The target is a cupin domain-containing protein from Sphaerochaeta: MNKLNYDDTTEITMAPGVSRRVLSHTPELMLVEVTFASGAIVPVHSHPHQQISYIKAGRFSFTNKGESEEAGPGDSLAFASNVEHGVSCLEDGVVLDCFTPAREDFL

The starting design is a 93-residue minibinder: GNPGIYFEKAGDAVVVQVPKKYVDEDFDYDPDEILDYEEFLEVLEYLPDDIAEDILEELKEDYGVTEDATFVAWISDGIGAKPKLYIIVRNKQ

Here is the predicted structure of the unmutated complex.
């Protein structure tokens, strides 16, 4: 068991009003905490890593294939490899992203 | 044309993505810095002239961006698979 203490994680700014913290990970799995201020945007993008996003707090609009859906606490979304997606924060919040394989570009 | 440059509307903002290969290595803006129009023109000097002109023209003509807008520009590593220059534009309203 390899426990990571939250206070030992590093906050990295991704975009205006958006920061991430890489949490526990293995080569095959990575958990990331993403913190958003209201109005913040993660632009539409893609990556080969599969992703699950879990809404811990706040309210968000997720865009996929030109369609948008709102998500709030307790909701989750799955994105297959190389699927384009983007996120707009509607209310200050936190999203937990799980990637497989790990986002080595975050390390 | 200049492939790889993308525009999108995200709520009340316009987002521009520019491949990092077009961006001068001395680019030194960060996501916490909110820029006015004249400061944004300085950001465009880090791009080839034709790309800078095309971006500015499209923002004005296709997205209604005015000189009252605010801008944030930064190079991000860790949104998509590759680093890019991102620009977020918000009209003042």

The site spans the target's Thr13 to Pro16, its strand and loop from Gly39 to Pro48, and the area around Arg103. The structures are computed, and every effect on binding is a computational judgment of the modelled interface, with nothing measured. Substitutions are always in the binder, and each is made on the template, the best design so far.

What does Ile79Leu + Tyr86Arg do to the starting design? It gives a poorer predicted binder. Leu79 keeps its backbone hydrogen bonds to target His45 and Arg103 and adds contact with Met14, Val42 and Pro43, while Arg86 bonds to the target's Val44 backbone. However, binder Gln17 loses its own bond there and binder Ala81 leaves target His47, which may outweigh the gains.

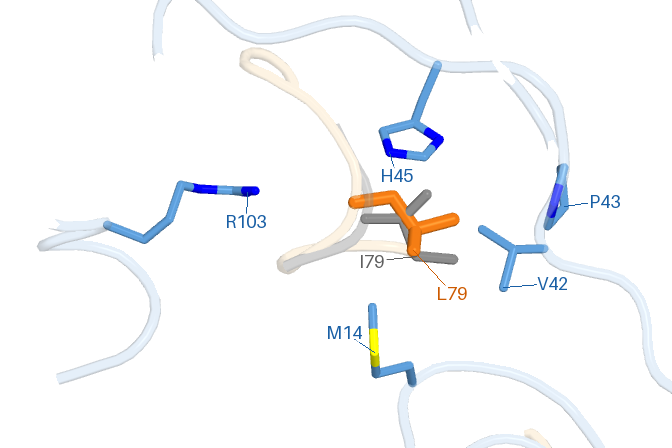
Ile79Leu near target Met14, Val42, Pro43, His45 and Arg103, with the old side chain gray, the new one orange and target residues blue. Dashes in these pictures mark polar contacts in a single prediction; the description keeps to bonds found in a majority of the models.

How does Val72Leu fare? It is expected to hurt. Both side chains rest against target Pro16, but binder Gly80 loses its backbone hydrogen bond to target Arg103. The longer leucine may fit less well, though the contacts do not settle this.

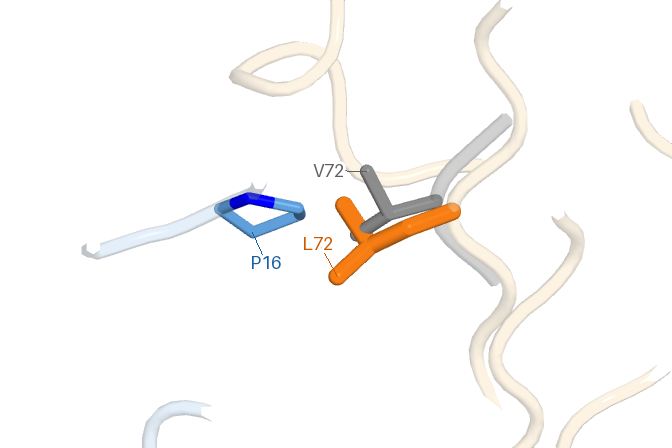
Val72Leu beside target Pro16.

What follows from Gln17Ala + Tyr86Lys? The design is a far poorer predicted binder and cannot be placed reliably on the target. Alanine cannot make glutamine's hydrogen bond to the target's Val44 backbone, and lysine removes the ring lying against target Pro43. Either loss could be responsible.

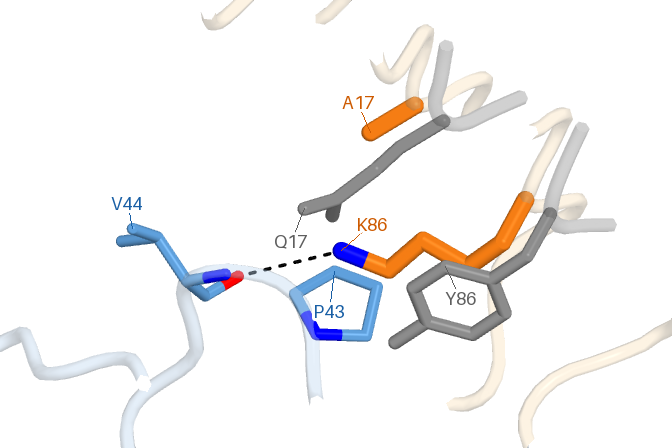
Tyr86Lys and Gln17Ala with target Pro43 and Val44.

And Glu8Ile + Arg90Pro? This pair is expected to hurt greatly, again leaving the binder's position uncertain. The original side chains hydrogen-bond to the target backbone, Glu8 at Val44 and Arg90 at Gly39, and neither replacement can. Proline may also distort the binder's fourth strand.

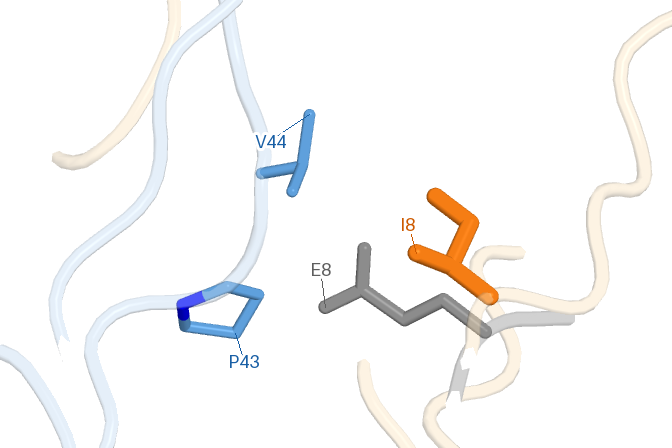
Glu8Ile with target Pro43 and Val44.

What is the effect of Gln17Phe + Tyr86Phe? The result is a much poorer predicted binder. Both rings touch target Pro43, and Phe17 also meets Val44, but binder positions 17 and 8 both lose their hydrogen bonds to the target's Val44 backbone. Burying backbone polar groups without partners is a plausible cost.

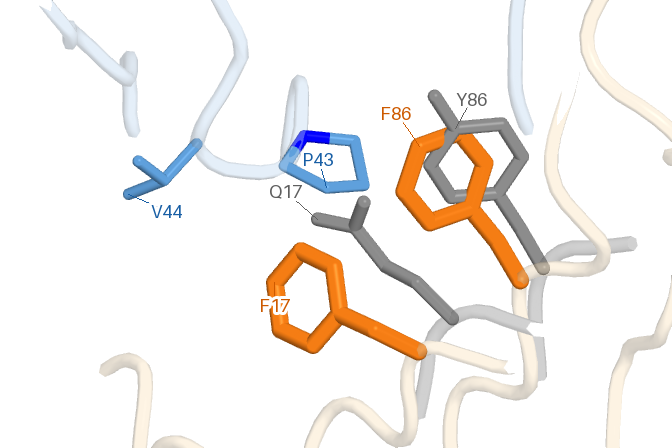
Gln17Phe and Tyr86Phe with target Pro43 and Val44.

Where does Pro31Ala leave the design? Predicted binding is about the same, and the template stays. Alanine gives up proline's contact with target Thr13 but keeps Ala15 and Pro16, suggesting that Thr13 contributes little.

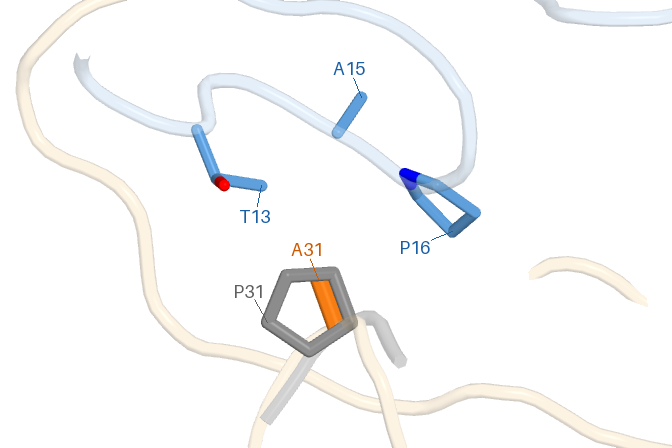
Pro31Ala near target Thr13, Ala15 and Pro16.

How does Ala81Val + Tyr86Trp compare? It is expected to hurt a great deal. Trp86 still meets target Pro43, but Val81 only grazes Ser46, His47 and Pro48, losing alanine's backbone bond to Ser46. Binder residues 79 and 80 also release target Arg103. Added bulk at either position may displace this binder loop.

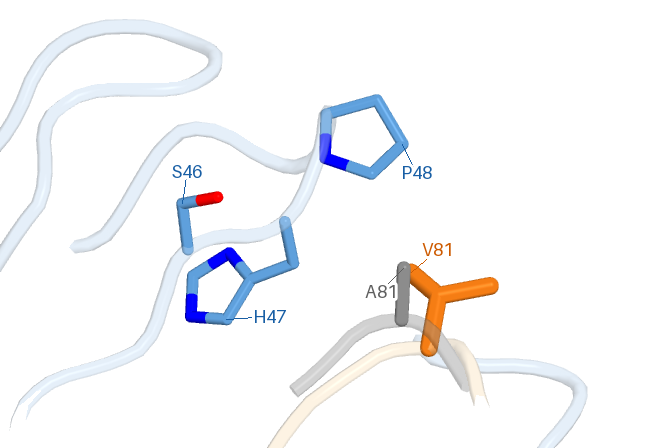
Ala81Val near target Ser46, His47 and Pro48.

What comes of Gly11Asn + Ala81Asp? It is a better predicted binder and becomes the template. Glycine had no steady contact, whereas Asn11 hydrogen-bonds to the target's Gly39 backbone. Asp81 keeps the backbone bond to target Ser46 and extends its contact from His47 to Pro48, although binder Gly80 releases target Arg103. Either substitution could supply the gain.

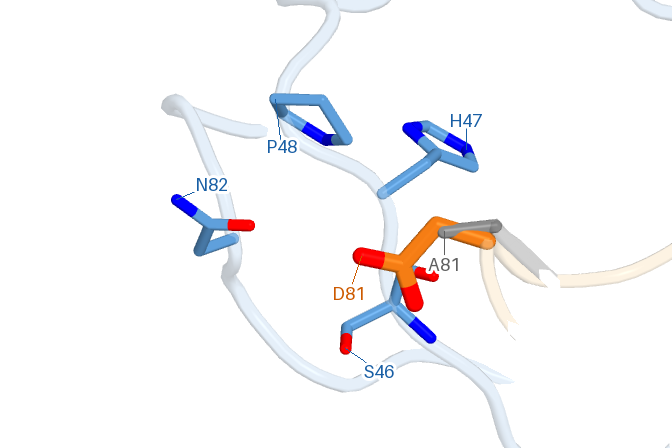
Ala81Asp with target Ser46, His47, Pro48 and Asn82.

What does Asn11Val + Arg90Asn do to this template? It is expected to hurt. Both hydrogen bonds to the target's Gly39 backbone disappear: Val11 merely brushes target Ser88 and Leu90, and Asn90, probably too short, holds no steady contact. A new contact between binder Ile88 and target Ile41 apparently cannot compensate.

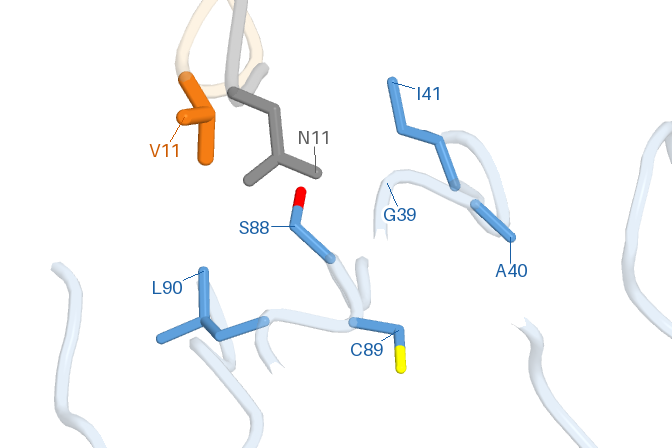
Asn11Val near target Gly39, Ala40, Ile41 and Ser88 to Leu90.

How does Val15Ile turn out? It makes a poorer predicted binder. Like valine, isoleucine sits against target Ile41 and Pro43, and the binder's loop even gains backbone bonds to target His45 and Arg103. The contacts do not explain the decline.

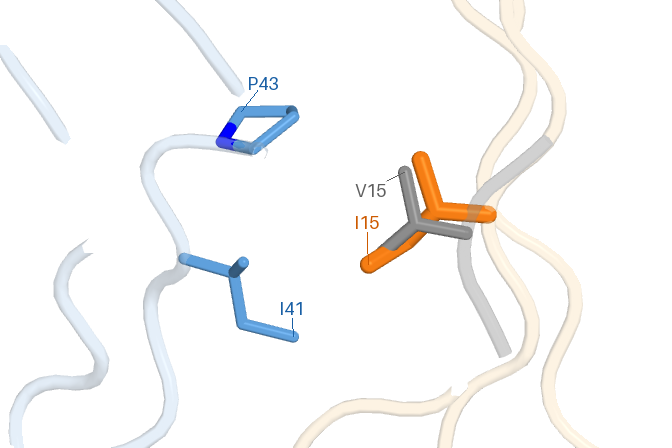
Val15Ile against target Ile41 and Pro43.

What about Gly4Arg? It is expected to help and is carried forward. Neither residue touches the target steadily, but nearby binder Tyr6 now lies against target Val44. The benefit may be indirect, perhaps because replacing a flexible glycine steadies the start of the first strand.

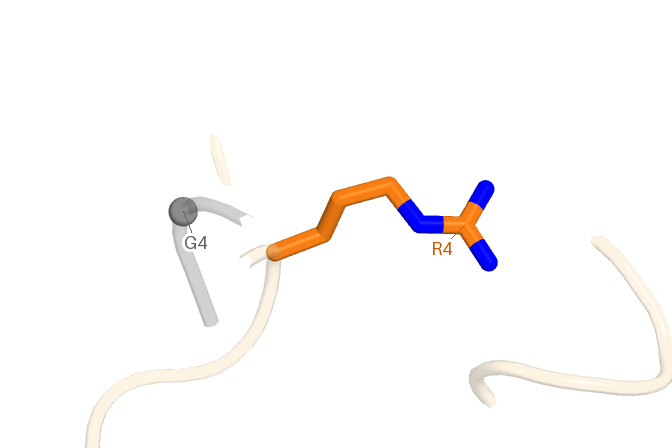
Gly4Arg, with no target residue close enough to be drawn.

What happens with Pro31Ser? Predicted binding is essentially unchanged, so proline stays. Serine, like alanine, keeps target Ala15 and Pro16 while losing Thr13. This position seems to tolerate small side chains, polar or not.

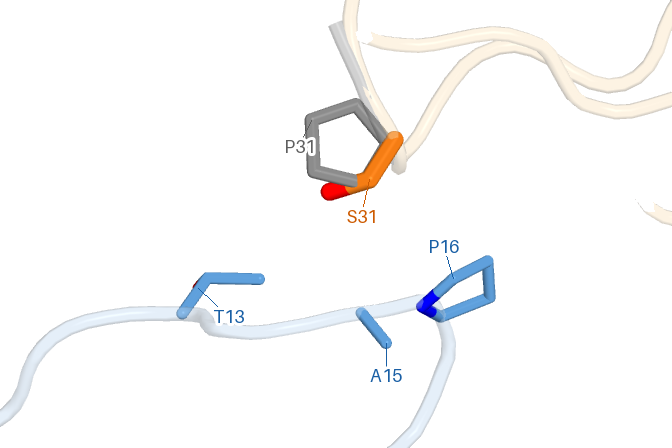
Pro31Ser near target Thr13, Ala15 and Pro16.

Where does Gln17Tyr + Ile79Glu lead? It yields a far poorer predicted binder. Tyr17 keeps a hydrogen bond to the target's Val44 backbone, but binder Tyr6 and Glu8 lose contact with that residue. Glu79 gives up isoleucine's contacts with target Pro43, His45 and Arg103 and places a negative charge near target Asp105. Crowding by the ring and charge repulsion may both contribute.

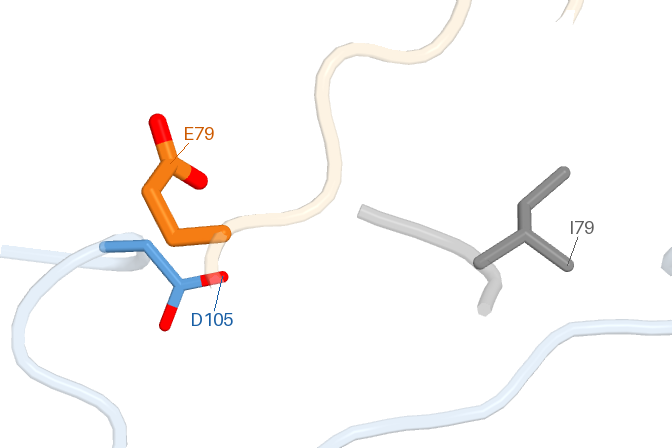
Ile79Glu near target Asp105, with the old binder laid onto the new pose.

What does Val15Ile do now that Arg4 is present? It is again expected to hurt. Contacts with target Ile41 and Pro43 persist, while binder Tyr6 leaves target Val44. The two results suggest that this spot suits valine's size better than isoleucine's.

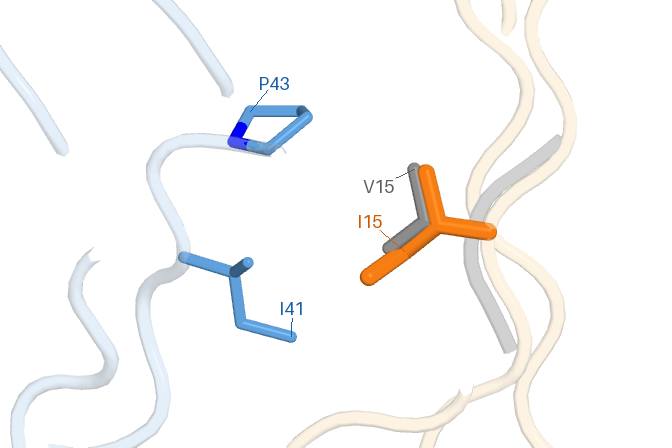
Val15Ile with target Ile41 and Pro43.

How does Gly78Ser + Lys84Arg fare? The pair gives a better predicted binder, which becomes the template. Glycine only skimmed the target, whereas Ser78 hydrogen-bonds to target Arg20 and rests against Phe106. Binder position 84 has no steady contact before or after. The serine's hydroxyl is the likelier explanation, though neither substitution is tested alone.

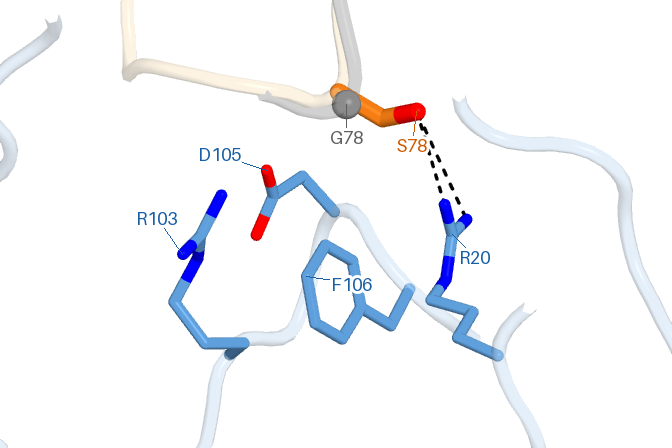
Gly78Ser among target Arg20, Arg103, Asp105 and Phe106.

What results from Glu8Met + Asp81Thr? This design is a poorer predicted binder. Thr81 preserves aspartate's contacts with target Ser46, His47 and Pro48. Met8 touches target Val44 and Thr63 but loses glutamate's bond to the Val44 backbone, and binder Tyr6 loses its contact too. This points toward position 8 without clearing the threonine.

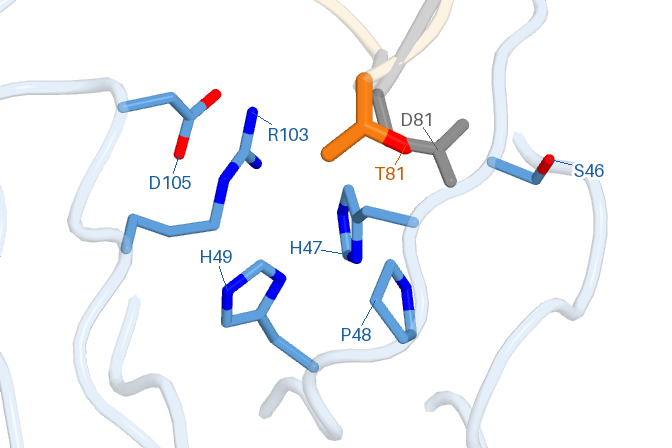
Asp81Thr near target Ser46 to His49, Arg103 and Asp105.

What does Gln17Phe do by itself? It is expected to hurt. The ring lies against target Pro43 and Val44 but cannot make glutamine's hydrogen bond, and binder Tyr6 again leaves target Val44. Since the design with hydrogen-bonding Tyr17 also fares poorly, glutamine's slim shape may matter along with its polarity.

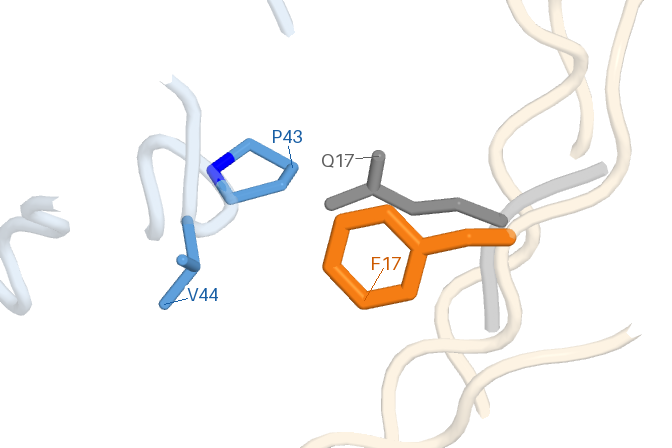
Gln17Phe against target Pro43 and Val44.

The best design overall carries Gly4Arg + Gly11Asn + Gly78Ser + Ala81Asp + Lys84Arg and is a far better predicted binder than the start, with a confidently modelled interface: GNPRIYFEKANDAVVVQVPKKYVDEDFDYDPDEILDYEEFLEVLEYLPDDIAEDILEELKEDYGVTEDATFVAWISDSIGDKPRLYIIVRNKQ

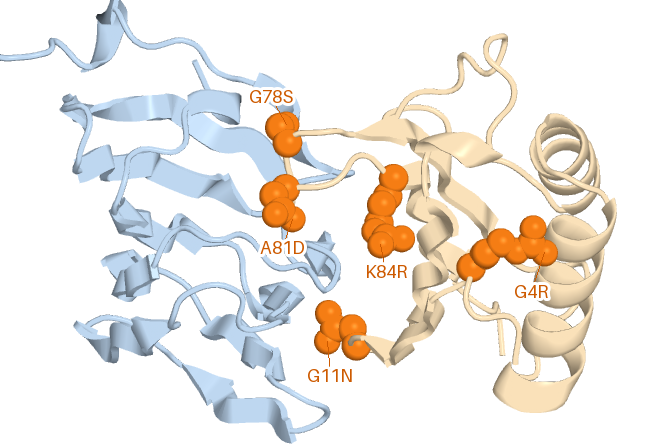
The final complex, with the target pale blue, the binder pale orange and side chains that differ from the start as orange spheres.

For this target, the predictions favor polar side chains that reach its exposed backbone. Binder Glu8 and Gln17 bond to target Val44, Arg90 to Gly39, and Asn11 to Cys89 in the final model, having earlier met Gly39. Nonpolar contacts surround these bonds: binder Ala10 and Val15 meet target Ile41, Val15 and Tyr86 meet Pro43, Tyr6 meets Val44, and Val72, Trp74 and Ile88 cover Pro16. In the binder's loop, the predictions favor a small polar Ser78 by target Arg20 and Phe106, a nonpolar Ile79 by His45, and Asp81 with its backbone bonded to Ser46. Arginine at binder position 4 seems to help indirectly, while position 31 accepts proline, alanine or serine.

The predictions disfavor enlarging binder Val15 or Val72 and putting a ring at position 17. With less certainty, since these substitutions come in pairs, they also disfavor removing the hydrogen-bonding groups at binder positions 8, 11 and 90, replacing Tyr86, or placing an acid at position 79 near target Asp105.